Q: Which surface of the Nocardia recombinase catalytic domain, a resolvase/invertase-type protein, does this antibody Fv cover? These are the sequences, numbered sequentially along each chain.
Target: MTFLALGYLRTDVSRQQREWDEARIRSLARRLGYDLADTIACDADDPVQVQRLMETVHELDVEAVIVPTADHFDEHTVPAELIKVTDVITVAPEQTFARWSTGALPRHD
Starting heavy and light chains: VH: EVQLEESGPELVRPGTSVKISCKASGYKFTYLRIGWVKQRPGHGFEWIGDINPNDGDTTNNEKFRGKAILTADTSSSTAYMQLSSLTSEDSAVYFCARLGGSSYDYDYWGQGTSVTVSS VL: DIVLTQAAFSNPVTLGASASISCRSSKSLLHNRGRNFLYWYLQKPGQSPQLLIYQASKRFSGAPDRFSGSGSGTDFTLRISRVEAEDVGVYYCAQNLEDPLTFGGGTKLEIK

Here is the predicted structure of the unmutated complex.
């Protein structure tokens, strides 16, 4: 049984380190027991980067998104809306933003 | 719409090889594994293996080690299965199928490729 | 290898009645977080299989709501309410907990 992960990076953040960043994502995915489906690379000009990522997460039923650092997101911060739908894992520093630890508790109103 | 289109029926001689194709459309080919399943009357379904098109990694049923080789061509969005050293036991319908996400098993299937091994 | 056992034929049913199809696993299919890696497929005559139920009880997109799955661990049931003529075919359970992936022998739905 295999749980899926997606890699994510911005090419304007990785720049010349892109191959290293992709390798680090793949290595971490393997060590943590994920099957890495792809690493999605976005340009600075993509207007809906996180929204498109969330749609892919839902479509593929992905368990985690793996990124080199939080710098690949706006304001250098892992988006709360992304964590609500999947775990997010940074490579450096290695840190897991688990969906149930940072997403709101279910409301039973 | 997700579609998997397999190559047409094969009539082949014992001891030869055959290569079946599975062309995927309607999603990004590299995102999900493509698996292969054999169906014969009286033997049900037998899983052969799967391939991750992104890096070519395969998981194979030991029963088919040496019999089936799985490959993928990302430029054409096509997965392949080559069956070698064919015998009458290889006569079957072969399906490709997409392994859908972490929660799903094979969610979309090709139409099946009939292979008949005849002397 | 995990063996999935199904009867070859369902109990015959009339159109509009309910049918139940059982699957027994040689090993528990219940895994972490309460997921059962048990799946149900329908193969209609002359067609490829189609996924109906995933994780024992969840309907796949496009599966009619008259199909429901239940059970956990080693014993699983597919229930078809209000059986229609288009439901004729062979129903397979499958497991994706361990390699090799394995299928039950299939249960043919019989209509009186």
């Amino acid at each position: 049984m295999t749980f899926l992960a997606l890699g994510y990076l911005r090419t304007d953040v990785s720049r010349q380190q892109r191959e290293w960043d992709e390798a680090r994502i793949r290595s971490l995915a393997r060590r943590l027991g994920y099957d890495l489906a792809d690493t999605i690379a976005c340009d600075a000009d993509d207007p809906v980067q996180v929204q498109r990522l969330m749609e892919t997460v839902h479509e593929l039923d992905v368990e985690a998104v793996i990124v080199p650092t939080a710098d690949h997101f706006d304001e250098h911060t892992v988006p709360a809306e992304l964590i609500k739908v999947t775990d997010v894992i940074t490579v450096a520093p290695e840190q897991t933003f688990a969906r149930w630890s940072t997403g709101a508790l279910p409301r039973h109103d | 719409e997700v579609q998997l289109e397999e190559s047409g029926p094969e009539l082949v001689r014992p001891g030869t090889s055959v290569k079946i194709s599975c062309k995927a459309s309607g999603y990004k080919f590299t995102y999900l594994r493509i698996g292969w399943v054999k169906q014969r009357p009286g033997h049900g379904f037998e899983w052969i293996g799967d391939i991750n098109p992104n890096d070519g990694d395969t998981t194979n049923n030991e029963k088919f080690r040496g019999k089936a080789i799985l490959t993928a061509d990302t430029s054409s969005s096509t997965a392949y299965m080559q069956l070698s050293s064919l015998t009458s036991e290889d006569s079957a319908v072969y399906f490709c199928a997409r392994l859908g996400g972490s929660s799903y098993d094979y969610d979309y299937w090709g139409q099946g490729t009939s292979v008949t091994v005849s002397s | 290898d995990i063996v999935l056992t199904q009867a070859a034929f369902s109990n015959p049913v009339t159109l509009g009645a309910s049918a139940s199809i059982s699957c027994r696993s040689s090993k528990s299919l219940l895994h972490n977080r309460g997921r059962n890696f048990l799946y149900w497929y329908l193969q209609k005559p002359g067609q490829s299989p189609q996924l109906l139920i995933y994780q024992a009880s969840k309907r796949f997109s496009g599966a009619p709501d008259r199909f429901s799955g239940s059970g956990s661990g080693t014993d699983f049931t597919l229930r078809i309410s209000r059986v229609e003529a288009e439901d004729v075919g062979v129903y397979y359970c499958a497991q994706n907990l361990e390699d090799p992936l394995t299928f039950g022998g299939g249960t043919k739905l019989e209509i009186k």

A: It covers a patch built from the target's first residues, Met1 to Leu4, the loop from Asp35 to Asp38, the end of a helix at His58 to Leu60, the adjoining loop from Asp61 to Glu63, and a stretch around Arg99 and Trp100. Met1, Phe3, Leu4 and Leu60 offer greasy contact, while Asp35, Asp38, Asp61, Glu63 and Asp87 make much of the rest acidic. The heavy chain mostly faces the acidic loops and the helix end; the light chain reaches Met1, Phe3 and Glu63. All of this, structures and outcomes alike, is computed: a model scores each interface, and nothing here has been measured.

Q: The first trial edits the heavy chain, Gly101Ile, in the third binding loop, CDR-H3. How does it fare against the parent sequence?

A: It is expected to reduce affinity, by a large margin, so the parent sequence stays. Gly101 lies lightly against target Leu4, Leu60 and Asp61. With Ile the model finds no dependable arrangement, so there are no new contacts to read. A likely reason is size: a bulky side chain may not fit where glycine has none.

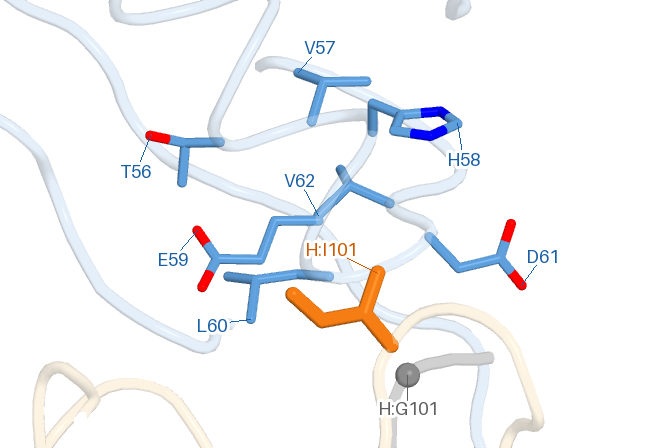
Heavy-chain Gly101Ile laid onto the earlier design's pose, with the old side chain gray, the new one orange and target residues, including Leu60 and Asp61, blue. Each close-up shows one of several predicted models, with close polar atoms joined by dashes; the text follows the consensus of the predictions, so the two can differ.

Q: The next trial is in the light chain's first loop, CDR-L1: Arg33Tyr. Arg33 makes only slight contact with target Trp100. What does Tyr do?

A: It is predicted to improve binding, plainly, and becomes part of the parent sequence. Tyr33 hydrogen-bonds to target Asp87 and rests against Asp87 and Arg99. Heavy-chain Ser102 also gains a hydrogen bond to the backbone of target Glu63, while heavy-chain Lys28 loses its salt bridge with target Asp38. Tyr probably suits this spot because it is both aromatic and polar, without adding positive charge beside Arg99.

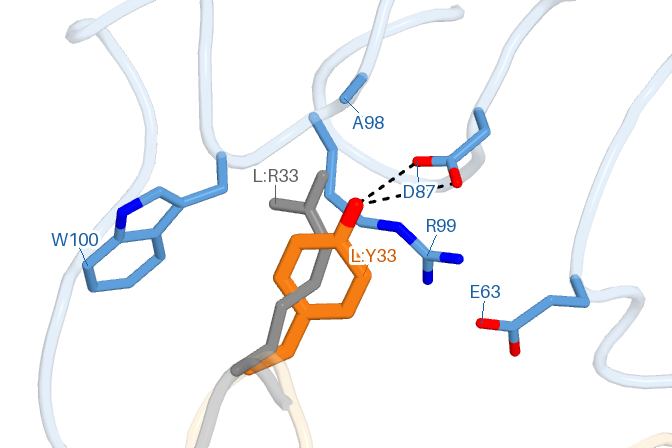
Light-chain Arg33Tyr, the old binder laid onto the new pose, near target Asp87, Arg99 and Trp100.

Q: Now three edits together: heavy-chain Ser102Gly in CDR-H3, plus light-chain Tyr33Arg in CDR-L1 and Asp99Tyr in CDR-L3. What is the prediction?

A: The combination ranks far lower, and the parent sequence is unchanged. Ser102 touches target Phe3 and Glu63, and its side chain hydrogen-bonds to the backbone of Leu4, Asp61 and Glu63. Tyr33 holds Asp87 and Arg99; Asp99 only grazes Met1. The model offers no trustworthy pose for the variant. Glycine has no side chain to replace serine's hydrogen bonds, which may contribute, but the three edits cannot be separated.

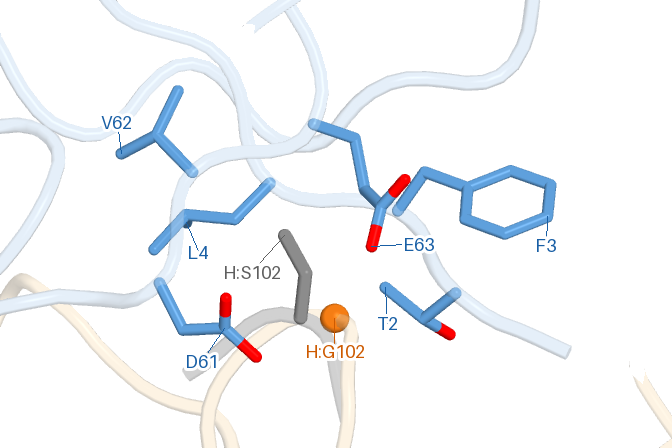
Heavy-chain Ser102Gly, with target residues including Phe3, Leu4, Asp61 and Glu63.

Q: What about heavy-chain Ser102Met with light-chain Asn32His and Arg35Tyr, both in CDR-L1?

A: This trio is much less likely to bind, by the model, and is not kept. Ser102 has the same hydrogen bonds at stake, Asn32 lies lightly near target Glu63, and Arg35 forms a salt bridge with Glu63 despite sitting close to target Arg99. The new arrangement is too uncertain to interpret. Tyr cannot supply arginine's positive charge, a plausible part of the loss, though the blame may be shared.

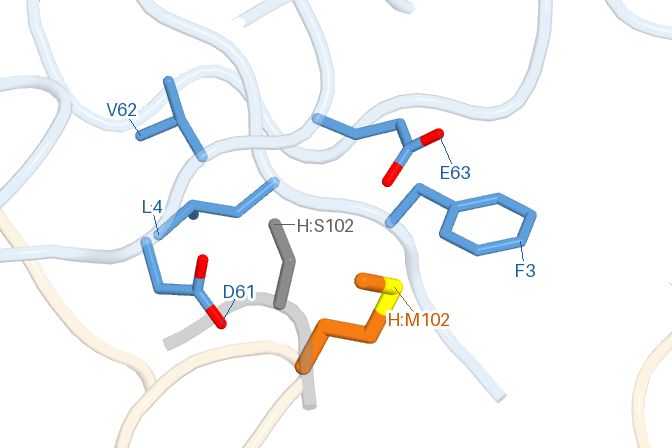
Heavy-chain Ser102Met beside target residues including Phe3, Asp61 and Glu63.

Q: Heavy-chain Gly101Ile returns, this time on the parent sequence that carries light-chain Tyr33. Does the new background change its standing?

A: No, it is again expected to hurt, and severely. Gly101 still lies lightly against target Leu4, Leu60 and Asp61, and the model again cannot place the Ile variant with confidence. The bulk explanation remains reasonable, and the improved light chain does not rescue the edit.

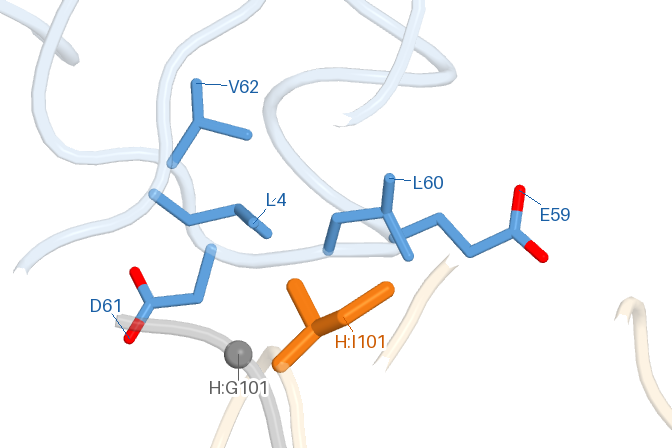
Heavy-chain Gly101Ile laid onto the earlier design's pose, near target Leu4, Leu60 and Asp61.

Q: Heavy-chain Tyr31, in CDR-H1, touches target Ala37, Asp38 and Leu60 and hydrogen-bonds to Asp38. What follows from Tyr31Phe, which removes only the hydroxyl?

A: A large drop in predicted affinity follows, so Tyr31 stays. Phe keeps the aromatic ring but cannot make the side-chain hydrogen bond to Asp38, which probably matters beside an acid. No reliable pose emerges for the variant, so whether the ring keeps its place is unknown.

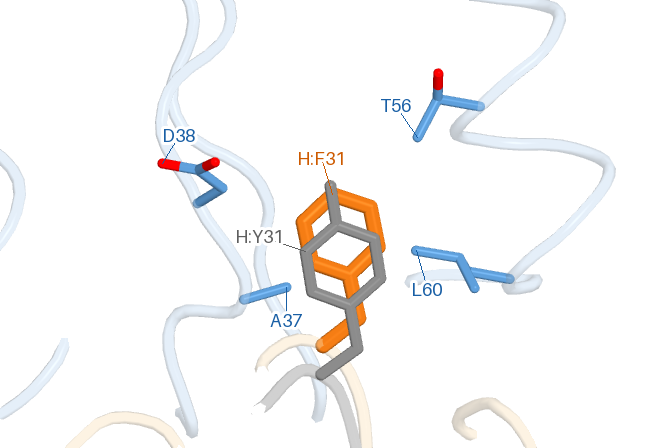
Heavy-chain Tyr31Phe, with target Ala37, Asp38, Thr56 and Leu60.

Q: Suppose positive charge goes toward those acidic loops: heavy-chain Tyr31Arg in CDR-H1 and Asn52Arg in CDR-H2, with light-chain Asn32Thr in CDR-L1. How does the set rank?

A: Far lower than the parent sequence, which is retained. Before the edits, Tyr31 both packs and hydrogen-bonds, Asn52 makes slight contact with target Asp35, and Asn32 does the same with Glu63. None of the replacements has a dependable modelled position. Arg31 gives up the aromatic ring, which may outweigh any attraction to Asp38, but the trial does not show which edit does the damage.

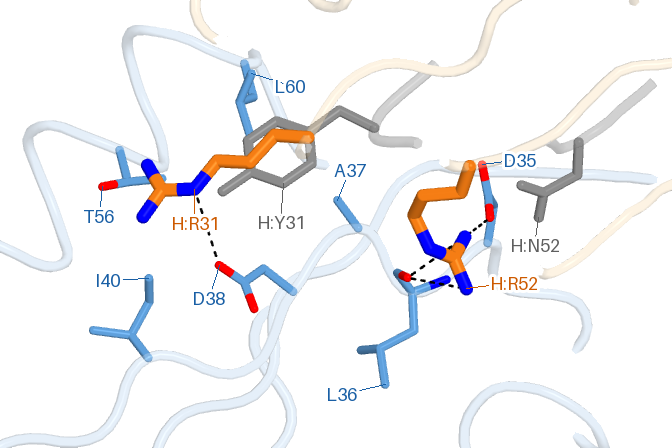
Heavy-chain Tyr31Arg and Asn52Arg, with target residues including Asp35, Asp38 and Leu60.

Q: And heavy-chain Ser102Arg in CDR-H3, joined with light-chain Phe37Tyr in CDR-L1 and Leu97Gln in CDR-L3?

A: The set is predicted to impair binding badly and is dropped. Ser102 holds its network around target Leu4, Asp61 and Glu63, Phe37 lies on Phe3, and Leu97 lightly meets Met1. The model settles on no clear replacement for these contacts. Arg may simply be too large for serine's place, even near acids, but the light-chain edits could also contribute.

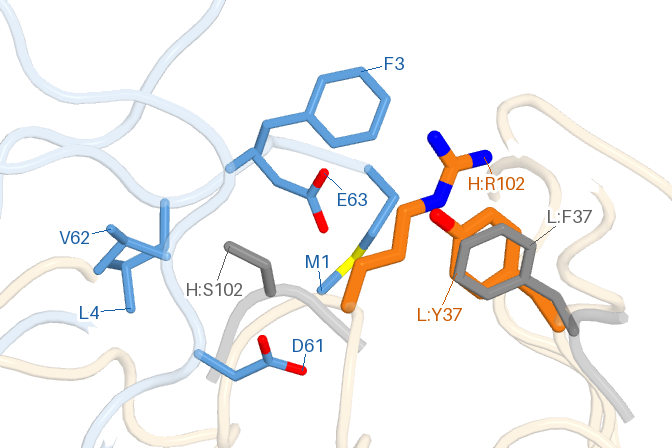
Heavy-chain Ser102Arg and light-chain Phe37Tyr, with target residues including Met1, Phe3, Asp61 and Glu63.

Q: Heavy-chain Asp105 lies late in CDR-H3, with no steady contact to the target. What does Asp105Gly do?

A: It ranks higher, a plain gain, and Gly105 joins the parent sequence. Gly105 makes no steady contact either, so any effect is indirect. Elsewhere in the heavy chain, Leu32 now meets target Leu4, Leu99 meets Thr2 and Tyr104 meets Asp61, while Ser102 loses its packing on Glu63. Removing a negative charge from a loop that faces an acidic surface may help.

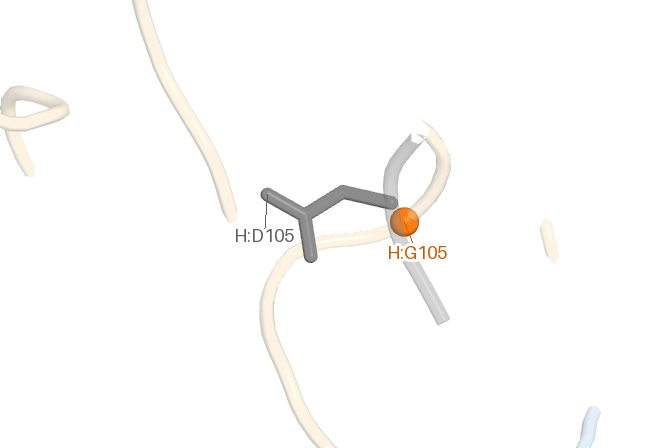
Heavy-chain Asp105Gly, with no target residue close enough to be drawn.

Q: Next is light-chain Asn96Ser in CDR-L3, where Asn96 rests against target Met1. Is the smaller side chain any different?

A: Its predicted binding is about the same, so the parent sequence keeps Asn96. Ser96 gives up the packing on Met1 but pairs with it backbone to backbone. The two contacts may roughly offset each other.

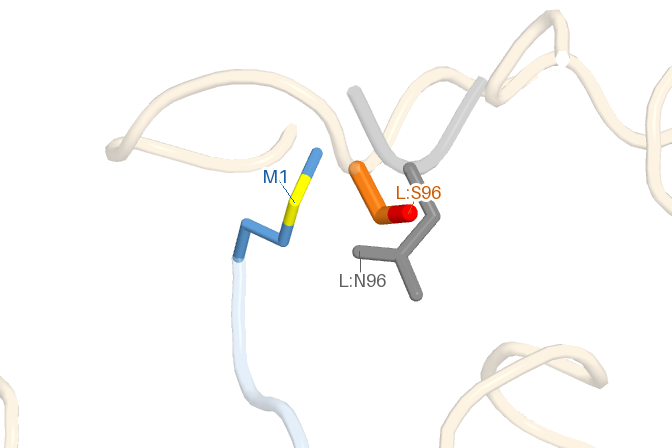
Light-chain Asn96Ser beside target Met1.

Q: Consider heavy-chain Gly101Asn in CDR-H3 plus light-chain His31Leu and Phe37Ile, both in CDR-L1. Where does this land?

A: It is expected to reduce affinity, plainly, and is not carried forward. Asn101 does find partners: it packs on target Leu4 and hydrogen-bonds to the backbone of Leu60 and Asp61. Leu31 still covers Met1 and Phe3, as His31 does. However, Ile37 loses the steady contact that Phe37 makes with Met1 and Phe3, and heavy-chain Ser102 loses its hydrogen bonds to Leu4 and its backbone bonds to Asp61. A smaller, non-aromatic side chain at 37 may cover less surface, but the edits are not tested apart.

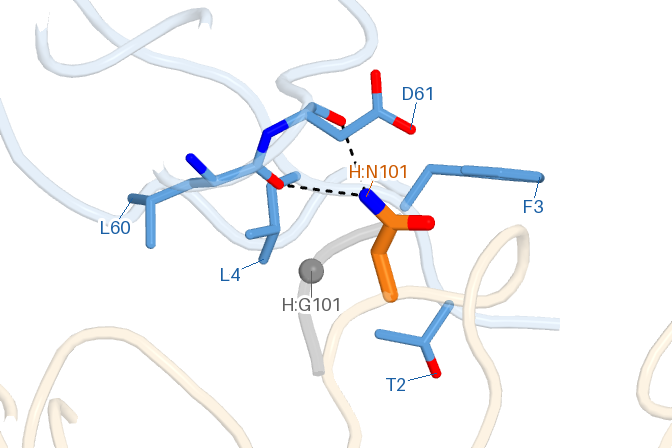
Heavy-chain Gly101Asn, with target Thr2, Phe3, Leu4, Leu60 and Asp61.

Q: Heavy-chain Ser103, also in CDR-H3, hydrogen-bonds to target Asp61 through both its backbone and its side chain. What does Ser103Phe bring?

A: A much lower rank, and Ser103 remains. Phe103 packs on target Asp61 and Glu63 but makes neither of serine's hydrogen bonds. Neighbouring Ser102 also loses its backbone bond to Asp61, and Tyr104 its contact there. A nonpolar ring is probably a poor partner for two acids.

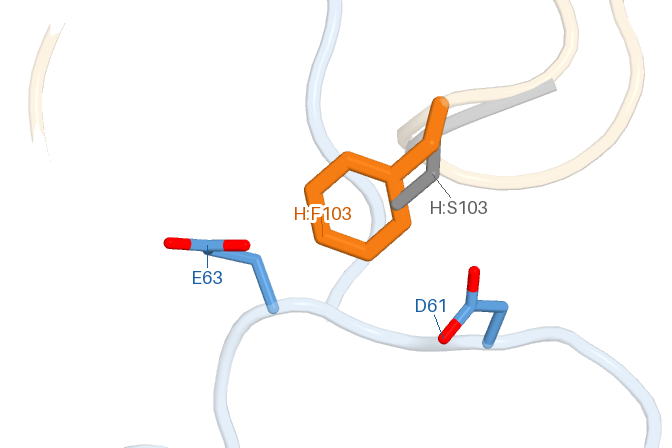
Heavy-chain Ser103Phe, with target Asp61 and Glu63.

Q: Light-chain Arg35 in CDR-L1 pairs with target Glu63 but sits near the like-charged Arg99. How does reversing its charge, Arg35Glu, turn out?

A: It is expected to hurt, and by a large margin, so Arg35 is kept. Glu35 has no steady contact with the target, and the salt bridge disappears. Heavy-chain Lys28 regains its salt bridge with target Asp38, but that does not compensate in the prediction. Placing an acid near Glu63 likely brings repulsion where there was attraction.

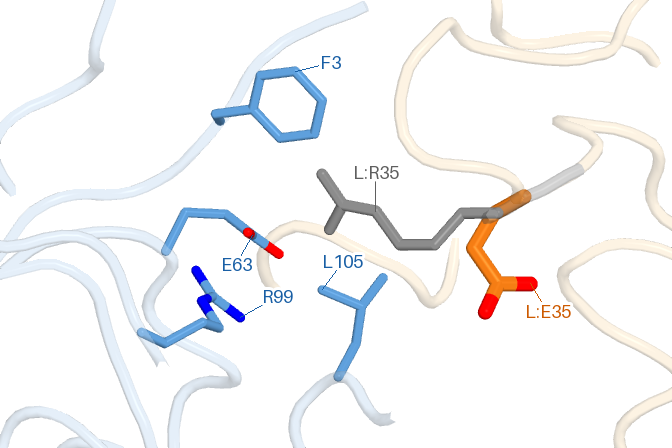
Light-chain Arg35Glu, with target Phe3, Glu63, Arg99 and Leu105.

Q: Heavy-chain Asn52 in CDR-H2 only lightly touches target Asp35. What is predicted for Asn52Ser?

A: Binding is predicted to weaken, plainly, and the edit is not adopted. Ser52 touches Asp35 just as lightly, so the local contact does not explain the result. Small changes appear elsewhere: heavy-chain Leu99 loses Thr2 and light-chain Asn96 loses Met1, while heavy-chain Arg33 packs on Asp35. The cause remains open.

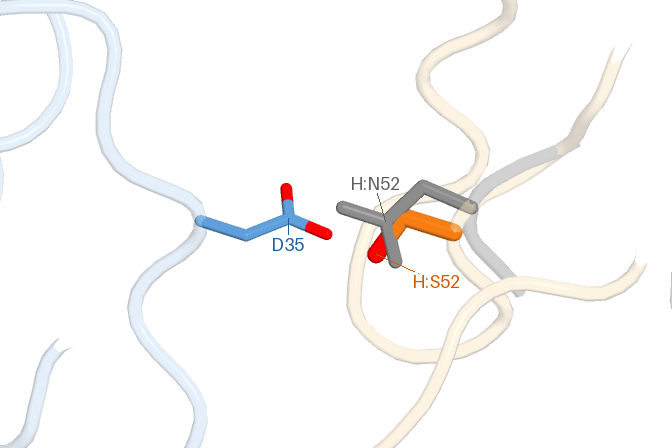
Heavy-chain Asn52Ser beside target Asp35.

Q: Heavy-chain Gly101 is edited again, to a long, flexible side chain: Gly101Met. Does flexibility make a difference?

A: Not in the prediction, which puts this variant far below the parent sequence. Glycine's light contacts with target Thr2, Leu4, Leu60 and Asp61 give way to a model without a confident arrangement. As with Ile, added bulk is the simplest inference.

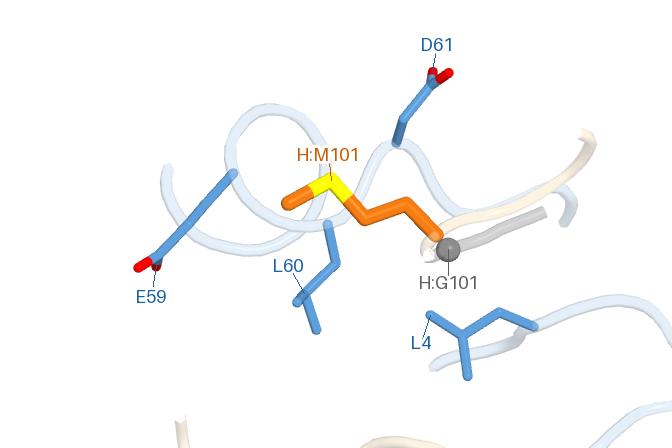
Heavy-chain Gly101Met, with target Leu4, Glu59, Leu60 and Asp61.

Q: Now heavy-chain Tyr104Arg in CDR-H3, together with light-chain Leu97Ile and Leu101Met in CDR-L3. What happens?

A: The set is more likely to bind, by the model, a plain improvement, and all three edits enter the parent sequence. Tyr104 packs on target Asp61. Arg104 keeps that contact, adds side-chain hydrogen bonds to the backbone of His58 and Glu59, and makes a backbone bond to Asp61. Ile97 touches Met1 more lightly than Leu97 does, and residue 101 has no steady contact before or after. Arginine's positive charge probably suits Asp61, though the trial does not isolate its share.

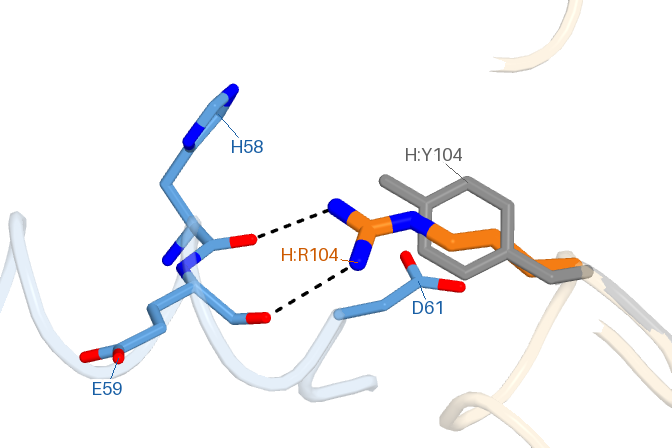
Heavy-chain Tyr104Arg, with target His58, Glu59 and Asp61.

Q: What of light-chain Gly34Asn, in CDR-L1 at a position without steady target contact?

A: It makes no real difference to predicted affinity, and the parent sequence keeps Gly34. Asn34 makes no steady contact either, which fits the neutral result.

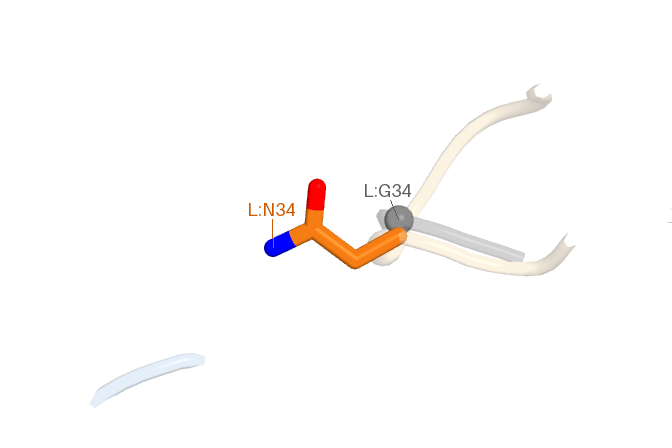
Light-chain Gly34Asn, with no target residue close enough to be drawn.

Q: Next, heavy-chain Ser103Asp in CDR-H3 with light-chain Tyr33Trp and Phe37Tyr in CDR-L1. How does that compare?

A: It ranks far lower, and the parent sequence stands. The whole pose shifts. Asp103 sits near the like-charged target Glu63, Trp33 leaves Asp87 and Arg99 for Pro106, and Tyr37 keeps Met1 but not Phe3. New heavy-chain contacts, including salt bridges from Lys28 to Asp38 and Asp55 to Arg30, do not make up the difference. Repulsion between acids may contribute, but the edits cannot be told apart.

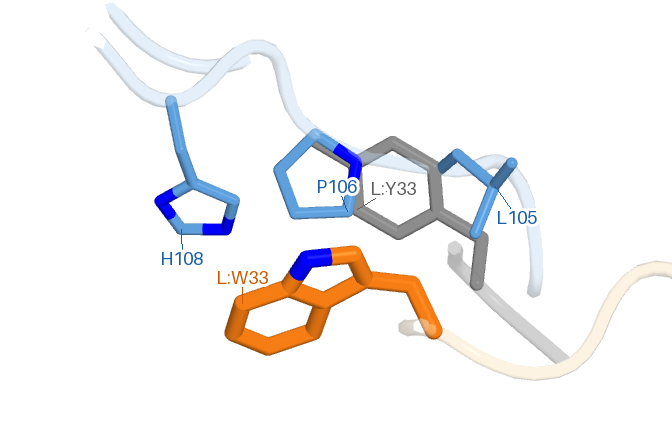
Light-chain Tyr33Trp, the old binder laid onto the new pose, with target Leu105, Pro106 and His108.

Q: Which design is the overall best, then?

A: It is the parent sequence with light-chain Arg33Tyr, Leu97Ile and Leu101Met and heavy-chain Tyr104Arg and Asp105Gly. It is predicted to bind far better than the start, although real binding is unknown.
Best heavy and light chains: VH: EVQLEESGPELVRPGTSVKISCKASGYKFTYLRIGWVKQRPGHGFEWIGDINPNDGDTTNNEKFRGKAILTADTSSSTAYMQLSSLTSEDSAVYFCARLGGSSRGYDYWGQGTSVTVSS VL: DIVLTQAAFSNPVTLGASASISCRSSKSLLHNYGRNFLYWYLQKPGQSPQLLIYQASKRFSGAPDRFSGSGSGTDFTLRISRVEAEDVGVYYCAQNIEDPMTFGGGTKLEIK

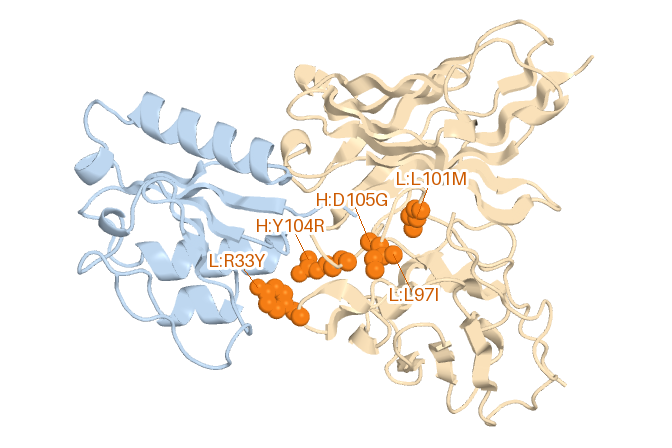
The whole final complex, target pale blue and binder pale orange, with side chains that differ from the start as orange spheres.

Q: What does this target want from a binder?

A: The predictions favor a polar, compact CDR-H3 against the target's Asp61 to Glu63 loop. Heavy-chain Ser102 and Ser103 carry much of the hydrogen bonding. Phe at 103 is strongly disfavored on its own; Asp at 103, and Gly, Met or Arg at 102, fail only in combinations, so their separate costs are uncertain. Gly101 should stay small: Ile and Met each fare badly alone, while Asn appears only in a losing set. Arg104 looks favorable beside Asp61, with the caution that it arrived with two other edits, and losing the acid at 105 is predicted to help.

In CDR-H1, Tyr31 seems to need both its ring and its hydroxyl near target Asp38, while Arg33 pairs with Asp35. Asn52 is worth keeping, for reasons the contacts leave unclear.

On the light chain, Tyr33 suits Asp87 and Arg99, and Arg35 should remain positive opposite Glu63. An aromatic Phe37 over Met1 and Phe3 looks sensible, but its replacements were never tested alone. Positions 34 and 96 tolerate the single changes tried. Above all, avoid bulk at heavy-chain 101 and added negative charge facing Glu63.